Side-chain recognition between a minibinder and a FAS1-like dehydratase domain

The target, a FAS1-like dehydratase domain-containing protein from Chloroflexota, has the sequence: MSLITEKMNAAIGIYSEPEQTVVERGAIERFAAAIGDGNFSFPDIAPPTFLRSVGRAIPDIPNQESVPRVIDGGSDWSYGTVIRSGDVITYKSKIESMTEREGRMGPMLIIIYITDYINQNNEFVASQRNTLIRMPAV

The starting design, a 71-residue minibinder, has the sequence: KIRTYTFYGPEVQYVVFIIPRLDGKLLVQIITIDKDGNPSYKLSKIIDDNGYSDEELLEIAKEMYRKALKQ

A model of the two together, with the target as the first chain:
Amino acid sequence: MSLITEKMNAAIGIYSEPEQTVVERGAIERFAAAIGDGNFSFPDIAPPTFLRSVGRAIPDIPNQESVPRVIDGGSDWSYGTVIRSGDVITYKSKIESMTEREGRMGPMLIIIYITDYINQNNEFVASQRNTLIRMPAV
Amino acid sequence: KIRTYTFYGPEVQYVVFIIPRLDGKLLVQIITIDKDGNPSYKLSKIIDDNGYSDEELLEIAKEMYRKALKQ
């Protein structure tokens, strides 16, 4: 029996409401220190990994209570324009696809999320492609 | 490409980064991010890039998480 409902299919491709954050110099400095980059010599440019600290607006899926066990299958990141102190980053997320698979532990729901990040000039900053694995209760 | 993995603890998120280096190796880092968004350093290491599959990369991330929990 399928884990994927009609409501889940209807949610594919629909972006979340956008969220915004302002990139502060102090946040850049704290993140650089946290990744061990004590020799970071450009005072107002964020490291590429900084966006992981900004967040992602990942919508719940319909009927997700039917697949309550969750494993992060990882994210791939693509980068464009650098992030500078003072930038206003707008981000939003969508479900790109849902696929049902049979795994060693039973059925799995493989969900691909895309989160897009743009700056105040509508320039591409980054895209995060996340693989989330959901499974029914044991 | 940079890959990330998130593990949720009771008070913080543990975030693993796997970052290709110019010398062809991988930098594997783990930090915590608390509920206020404050990051904190935990561990890093450099490993050879042996053309790891997605499953192997996930296992590398899980090992970093297990090590970070022991600190």
């Amino acid at each position: 029996m399928s884990l994927i409902t009609e409501k889940m299919n209807a949610a594919i491709g629909i972006y979340s409401e956008p969220e915004q954050t302002v990139v502060e110099r102090g946040a850049i400095e704290r993140f650089a220190a946290a990744i061990g980059d004590g020799n970071f010599s450009f005072p107002d440019i964020a490291p590429p990994t900084f966006l992981r600290s900004v967040g992602r607006a990942i919508p719940d899926i319909p009927n997700q209570e039917s697949v309550p066990r969750v494993i992060d299958g990882g994210s791939d990141w693509s980068y464009g324009t650098v992030i500078r102190s003072g930038d206003v980053i707008t981000y939003k997320s969508k479900i790109e696809s849902m696929t049902e698979r049979e795994g060693r532990m039973g059925p799995m729901l493989i969900i691909i999320y895309i989160t897009d990040y743009i700056n105040q000039n509508n320039e591409f900053v980054a895209s995060q492609r996340n693989t989330l694995i959901r499974m029914p209760a044991v | 490409k940079i890959r990330t993995y998130t593990f949720y603890g009771p008070e913080v998120q543990y975030v693993v980064f796997i970052i290709p280096r110019l010398d062809g190796k991988l930098l594997v880092q783990i930090i915590t991010i608390d509920k206020d968004g404050n990051p904190s350093y935990k561990l890093s290491k450099i490993i050879d890039d042996n053309g790891y599959s997605d499953e192997e990369l996930l296992e590398i991330a899980k090992e970093m998480y297990r090590k970070a929990l022991k600190q």

The site combines a strand edge with a helical surface. The binder's first strand pairs with the target stretch from D72 to Y79, while side chains from its other strands face target R30, F31, A34, I35, T49, R52 and S53. All structures and binding outcomes here are computed, not measured. Each trial makes a replacement in the binder and is compared with the current lead, the best design up to that point.

T4S is predicted to be stabilizing for binding. Threonine at this first-strand position makes a backbone hydrogen bond with target S75, and both hydrogen-bonds to and rests against target W77. Serine keeps the bonds and gives up the packing, while binder I2 gains contact with target P48 and binder T6 with target R52. Shedding a methyl group may let the strand settle more comfortably. This design becomes the current lead.

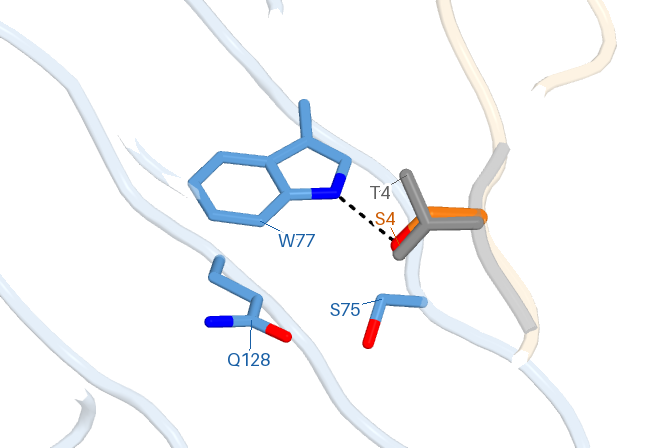
T4S beside target S75, W77 and Q128, with the old side chain in gray, the new one in orange and target residues in blue. Each close-up shows one of several predicted models, with close polar atoms joined by dashes; the text follows the consensus of the predictions, so the two can differ.

The K62L replacement is expected to be neutral with respect to affinity. Neither lysine nor leucine at this position in the binder's helix makes lasting contact with the target, which probably explains the indifference to charge. The lead is unchanged.

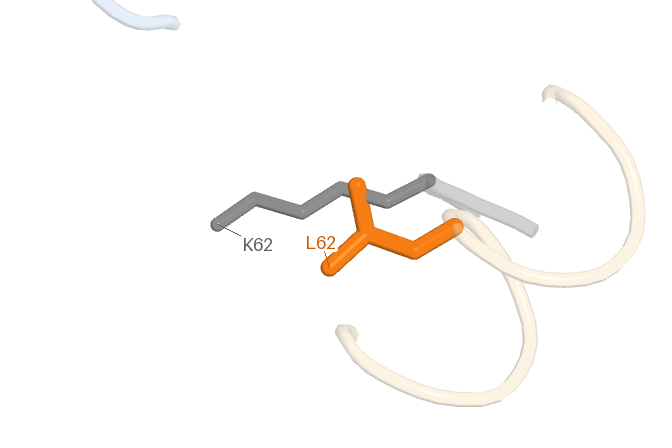
K62L, with no target residue near enough to be drawn.

In the model, R3S leaves affinity about where it was. The first-strand arginine lies against target D76, forms a salt bridge with it and hydrogen-bonds to the backbone of target G73. Serine offers just a hydrogen bond to D76, so the charge pair appears dispensable. The lead keeps R3.

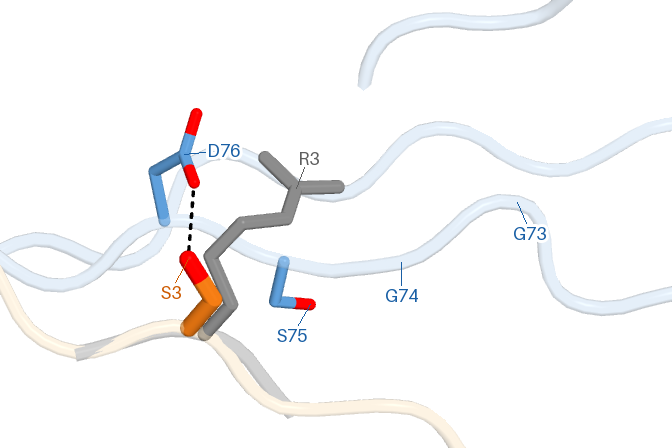
R3S with target G73, G74, S75 and D76.

Q29V is predicted to be neutral for binding. Glutamine on the third strand hydrogen-bonds to the backbone of target I35, whereas valine only grazes that residue. The bond seems to add little, perhaps because water serves these polar groups equally well. Q29 stays.

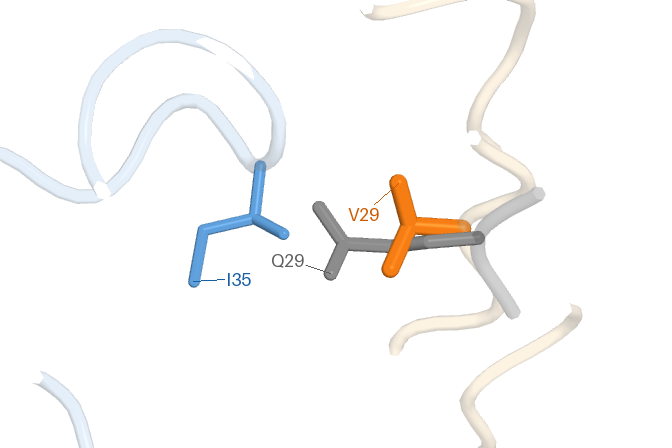
Q29V next to target I35.

The T6N replacement reduces predicted affinity and is set aside. Threonine on the first strand packs against target R52, hydrogen-bonds to it and makes a backbone hydrogen bond to target D72. Asparagine retains these bonds and adds another to D72, but loses the packing. A plausible reading is that branched, strand-favoring threonine supports the local geometry better than an extra polar contact does.

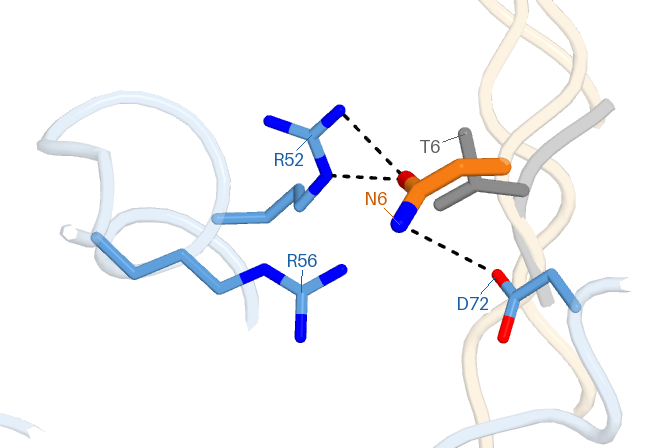
T6N among target R52, R56 and D72.

F17Y sharply lowers computed affinity. Phenylalanine on the second strand nestles among target F31, T49 and R52. Tyrosine contacts the same residues and adds a hydrogen bond to the T49 backbone, so the contacts alone do not explain the loss. The hydroxyl may crowd a snug space, or cost more to strip of water than its bond returns. The lead keeps F17.

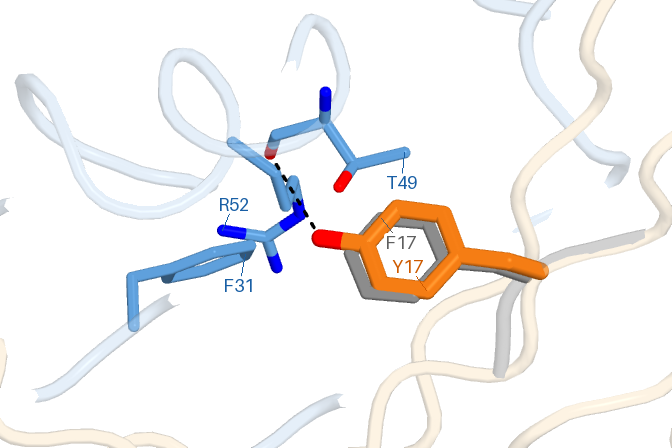
F17Y among target F31, T49 and R52.

For I19K, the modelled effect on binding is neutral. Isoleucine on the second strand only brushes target T49, and lysine brushes T49 and I35. The position seems peripheral enough to accommodate a flexible, charged side chain. The replacement is not kept.

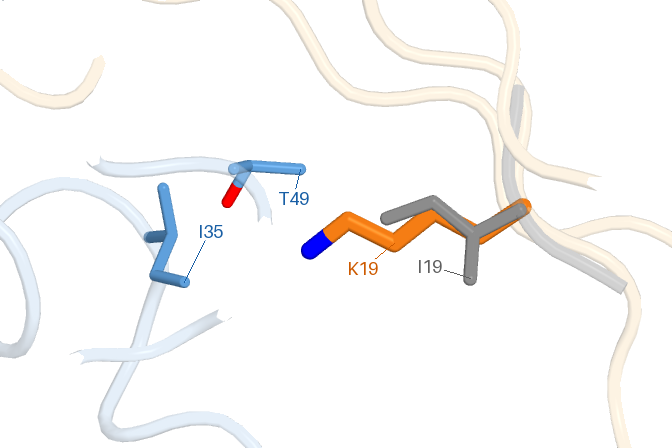
I19K near target I35 and T49.

The V15I replacement makes no appreciable difference to predicted affinity. Both branched hydrophobic residues lie against target R52 from the second strand, and the added carbon finds no new partner. Valine remains in the lead.

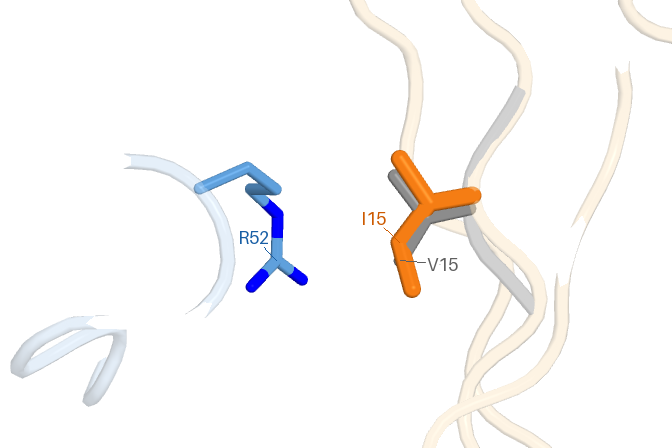
V15I against target R52.

With S4W, computed affinity falls steeply. Tryptophan preserves the backbone bond with target S75 and packs against target T49, L51, R52 and W77, but forfeits serine's hydrogen bond to W77. Binder T6 also loses its hold on R52. The large ring probably disturbs neighboring interactions as it makes room, showing that more contact need not mean a better fit. S4 stays.

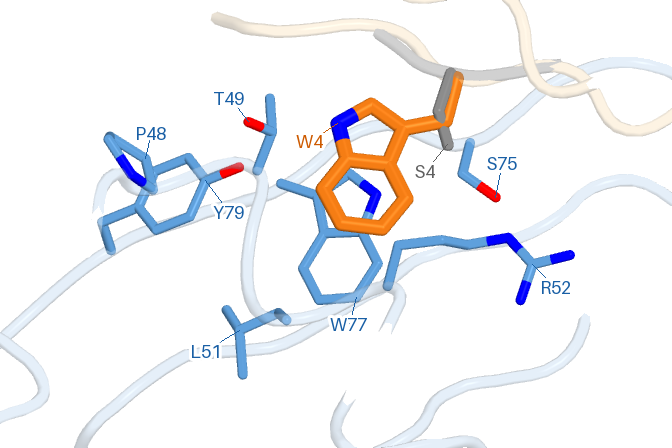
S4W with target P48, T49, L51, R52, S75, W77 and Y79.

F17T is predicted to be strongly destabilizing for binding and is dropped. Threonine scarcely reaches target T49 and loses the ring's packing against target F31 and R52. Binder Q13 also loses its hydrogen bond to R52, suggesting that the ring helps position that arginine for other partners.

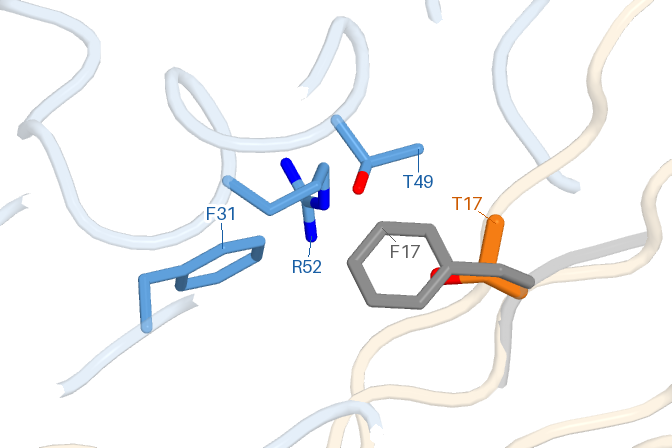
F17T with target F31, T49 and R52.

The F17A replacement greatly reduces expected affinity and is also discarded. Alanine makes only glancing contact with target R52, and binder T6 no longer bonds to or packs against that residue. Since alanine is nonpolar, hydrophobic character without the ring's size and shape appears insufficient.

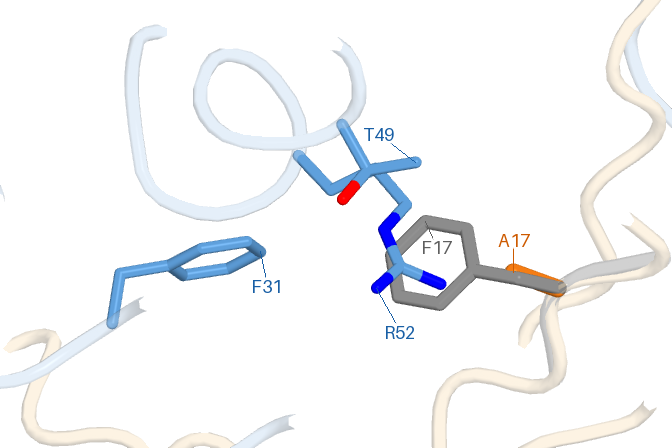
F17A with target F31, T49 and R52.

P39A keeps modelled affinity essentially unchanged. Proline on the fourth strand rests on target R30, F31 and A34, while alanine reaches only F31. The lost contacts apparently contribute little, and the lead retains proline.

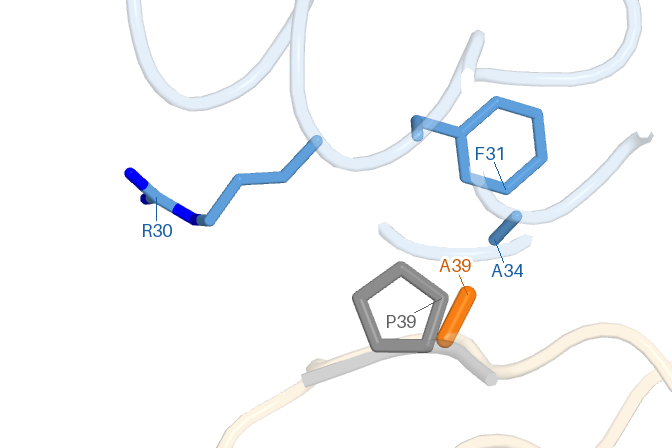
P39A beside target R30, F31 and A34.

The prediction for F17R is a large destabilization of binding. No reliable bound arrangement emerges, so arginine's contacts cannot be described. A reasonable inference is that a flexible cation beside positively charged target R52 is a poor substitute for a flat, nonpolar ring. F17 is retained.

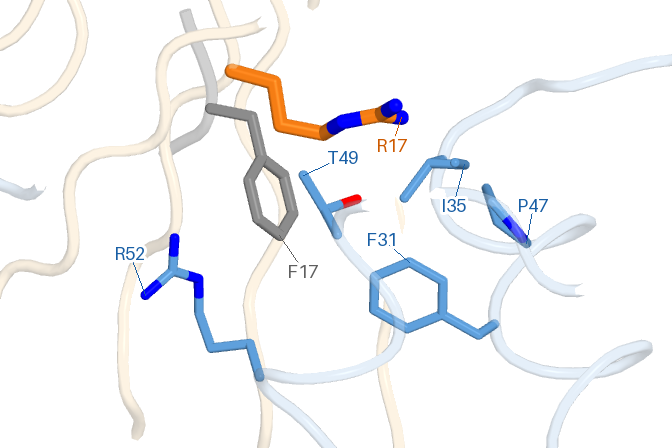
F17R with target F31, I35, P47, T49 and R52.

The I2P replacement severely reduces predicted affinity and is not adopted. Isoleucine, near the start of the first strand, packs against target P48, T49, W77 and Y79. Proline keeps only the Y79 packing, although a backbone hydrogen bond with W77 survives. Lost surface is one possible cause; another is that proline, with its constrained backbone and no amide hydrogen, suits strand pairing poorly.

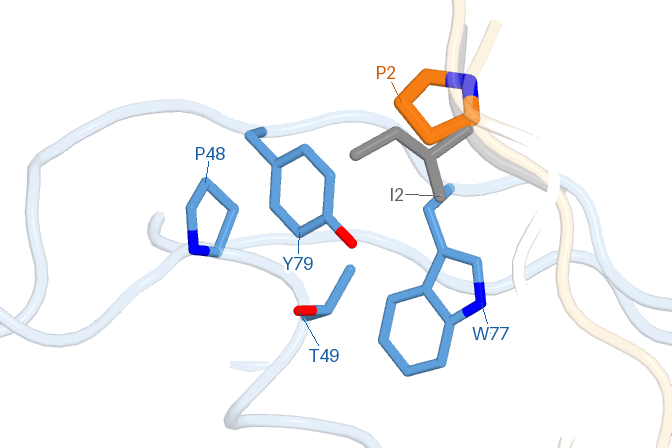
I2P with target P48, T49, W77 and Y79.

I19S leaves computed affinity much the same. Isoleucine's faint contact with target T49 disappears, and serine makes no persistent contact of its own. Together with the lysine result, this suggests that the target asks little of position 19. The lead stands.

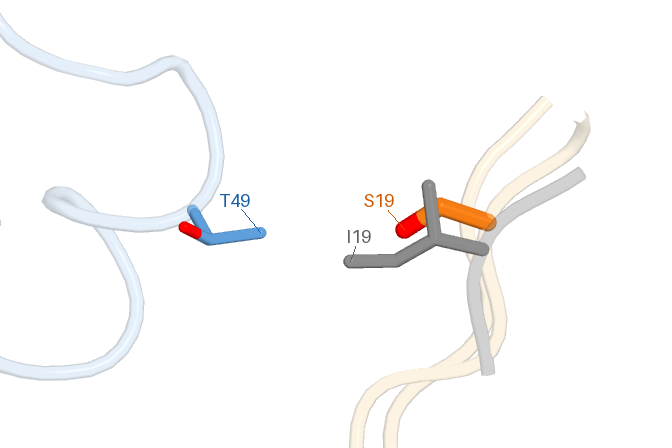
I19S near target T49.

L58R is predicted to stabilize binding. Leucine in the binder's helix hardly reaches target D72, whereas arginine hydrogen-bonds to its backbone. Elsewhere, binder I33 gains packing against target R52, while binder I2 and P39 lose contact with target P48 and R30, respectively. The gain plausibly comes from a long hydrogen-bond donor tying the helix to the target's strand edge. The design carrying T4S + L58R becomes the current lead.

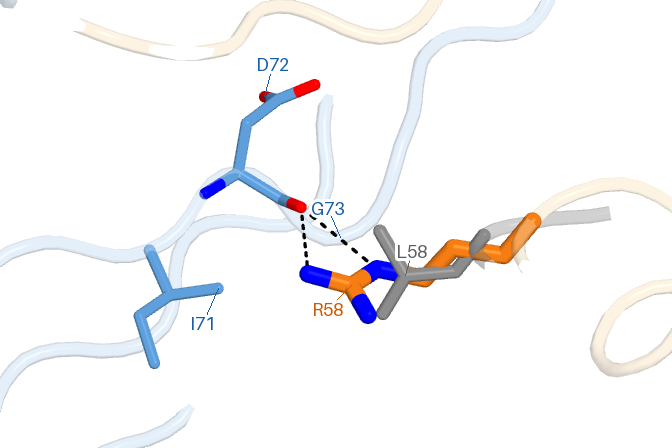
L58R beside target I71, D72 and G73.

The N38E replacement is neutral with respect to predicted affinity. On the fourth strand, asparagine's slight contact with target R30 gives way to a glutamate salt bridge. Such pairs often yield little when exposed to water, which may be the case here. N38 stays.

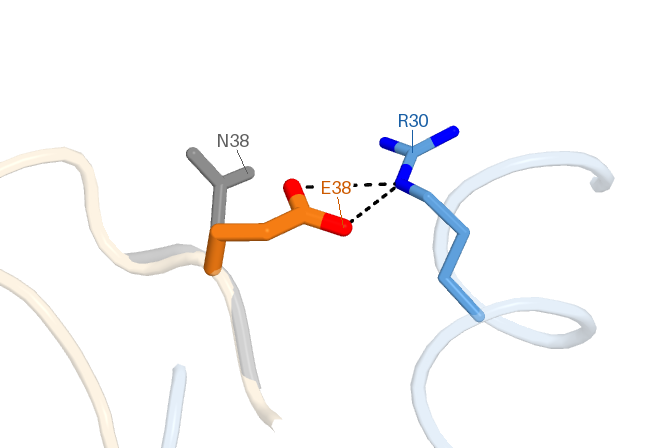
N38E next to target R30.

I2S has little effect on modelled affinity. In the current lead, isoleucine packs against target T49 and Y79; serine instead hydrogen-bonds to Y79 and keeps the backbone bond with target W77. Although the lead has changed since I2P, this tolerance points to backbone geometry, more than lost packing, as proline's likely problem. The lead keeps I2.

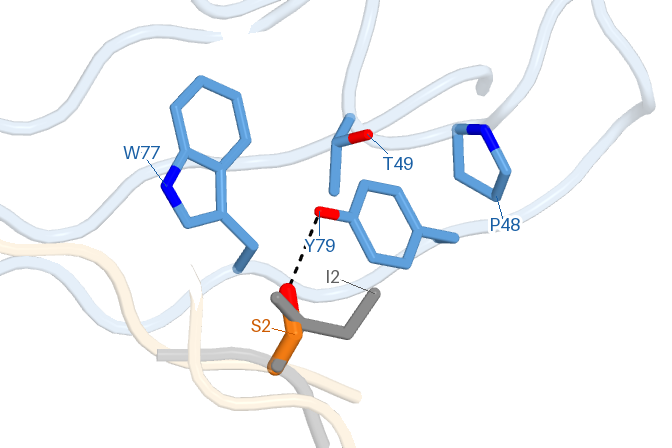
I2S with target P48, T49, W77 and Y79.

S4T is predicted to destabilize binding. Threonine regains its packing against target W77 and keeps the hydrogen bonds to S75 and W77, so no lost contact accounts for the decline. The result nevertheless mirrors T4S, now with binder R58 present, and supports the idea that the extra methyl group fits poorly. Serine is retained.

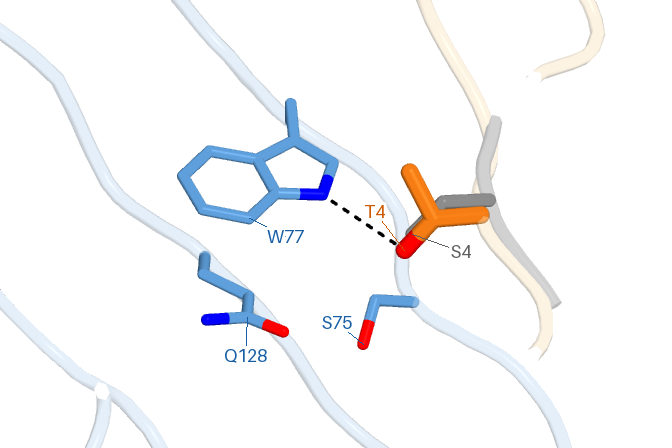
S4T beside target S75, W77 and Q128.

The best design overall carries T4S + L58R. It is predicted to bind better than the starting design, and its interface is modelled with confidence. Its sequence is: KIRSYTFYGPEVQYVVFIIPRLDGKLLVQIITIDKDGNPSYKLSKIIDDNGYSDEELREIAKEMYRKALKQ

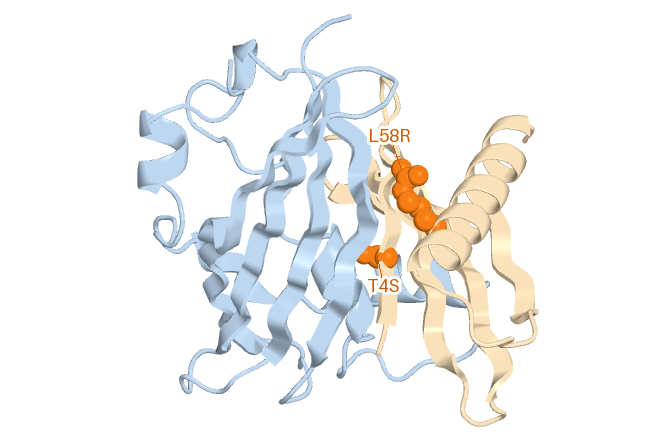
The whole final complex, with the target in pale blue, the binder in pale orange and side chains that differ from the start as orange spheres.

Against this target, the predictions favor a regular first strand paired with target S75 and W77. Binder position 4 does best with a small serine that hydrogen-bonds to W77, position 6 prefers threonine to asparagine beside target R52 and D72, and position 2 accepts isoleucine or serine. On the helical surface, they favor phenylalanine at binder position 17, seated among target F31, T49 and R52. Arginine at binder position 58 adds a useful link to the target D72 backbone.

The predictions disfavor proline at binder position 2, added bulk at position 4, and shrinking, hydroxylating or charging the ring at position 17. Binder positions 3, 15, 19, 29, 38, 39 and 62 tolerate the individual replacements tried, even where a salt bridge is made or broken. Close fit at the strand edge and around F17 appears to matter more than accumulating contacts.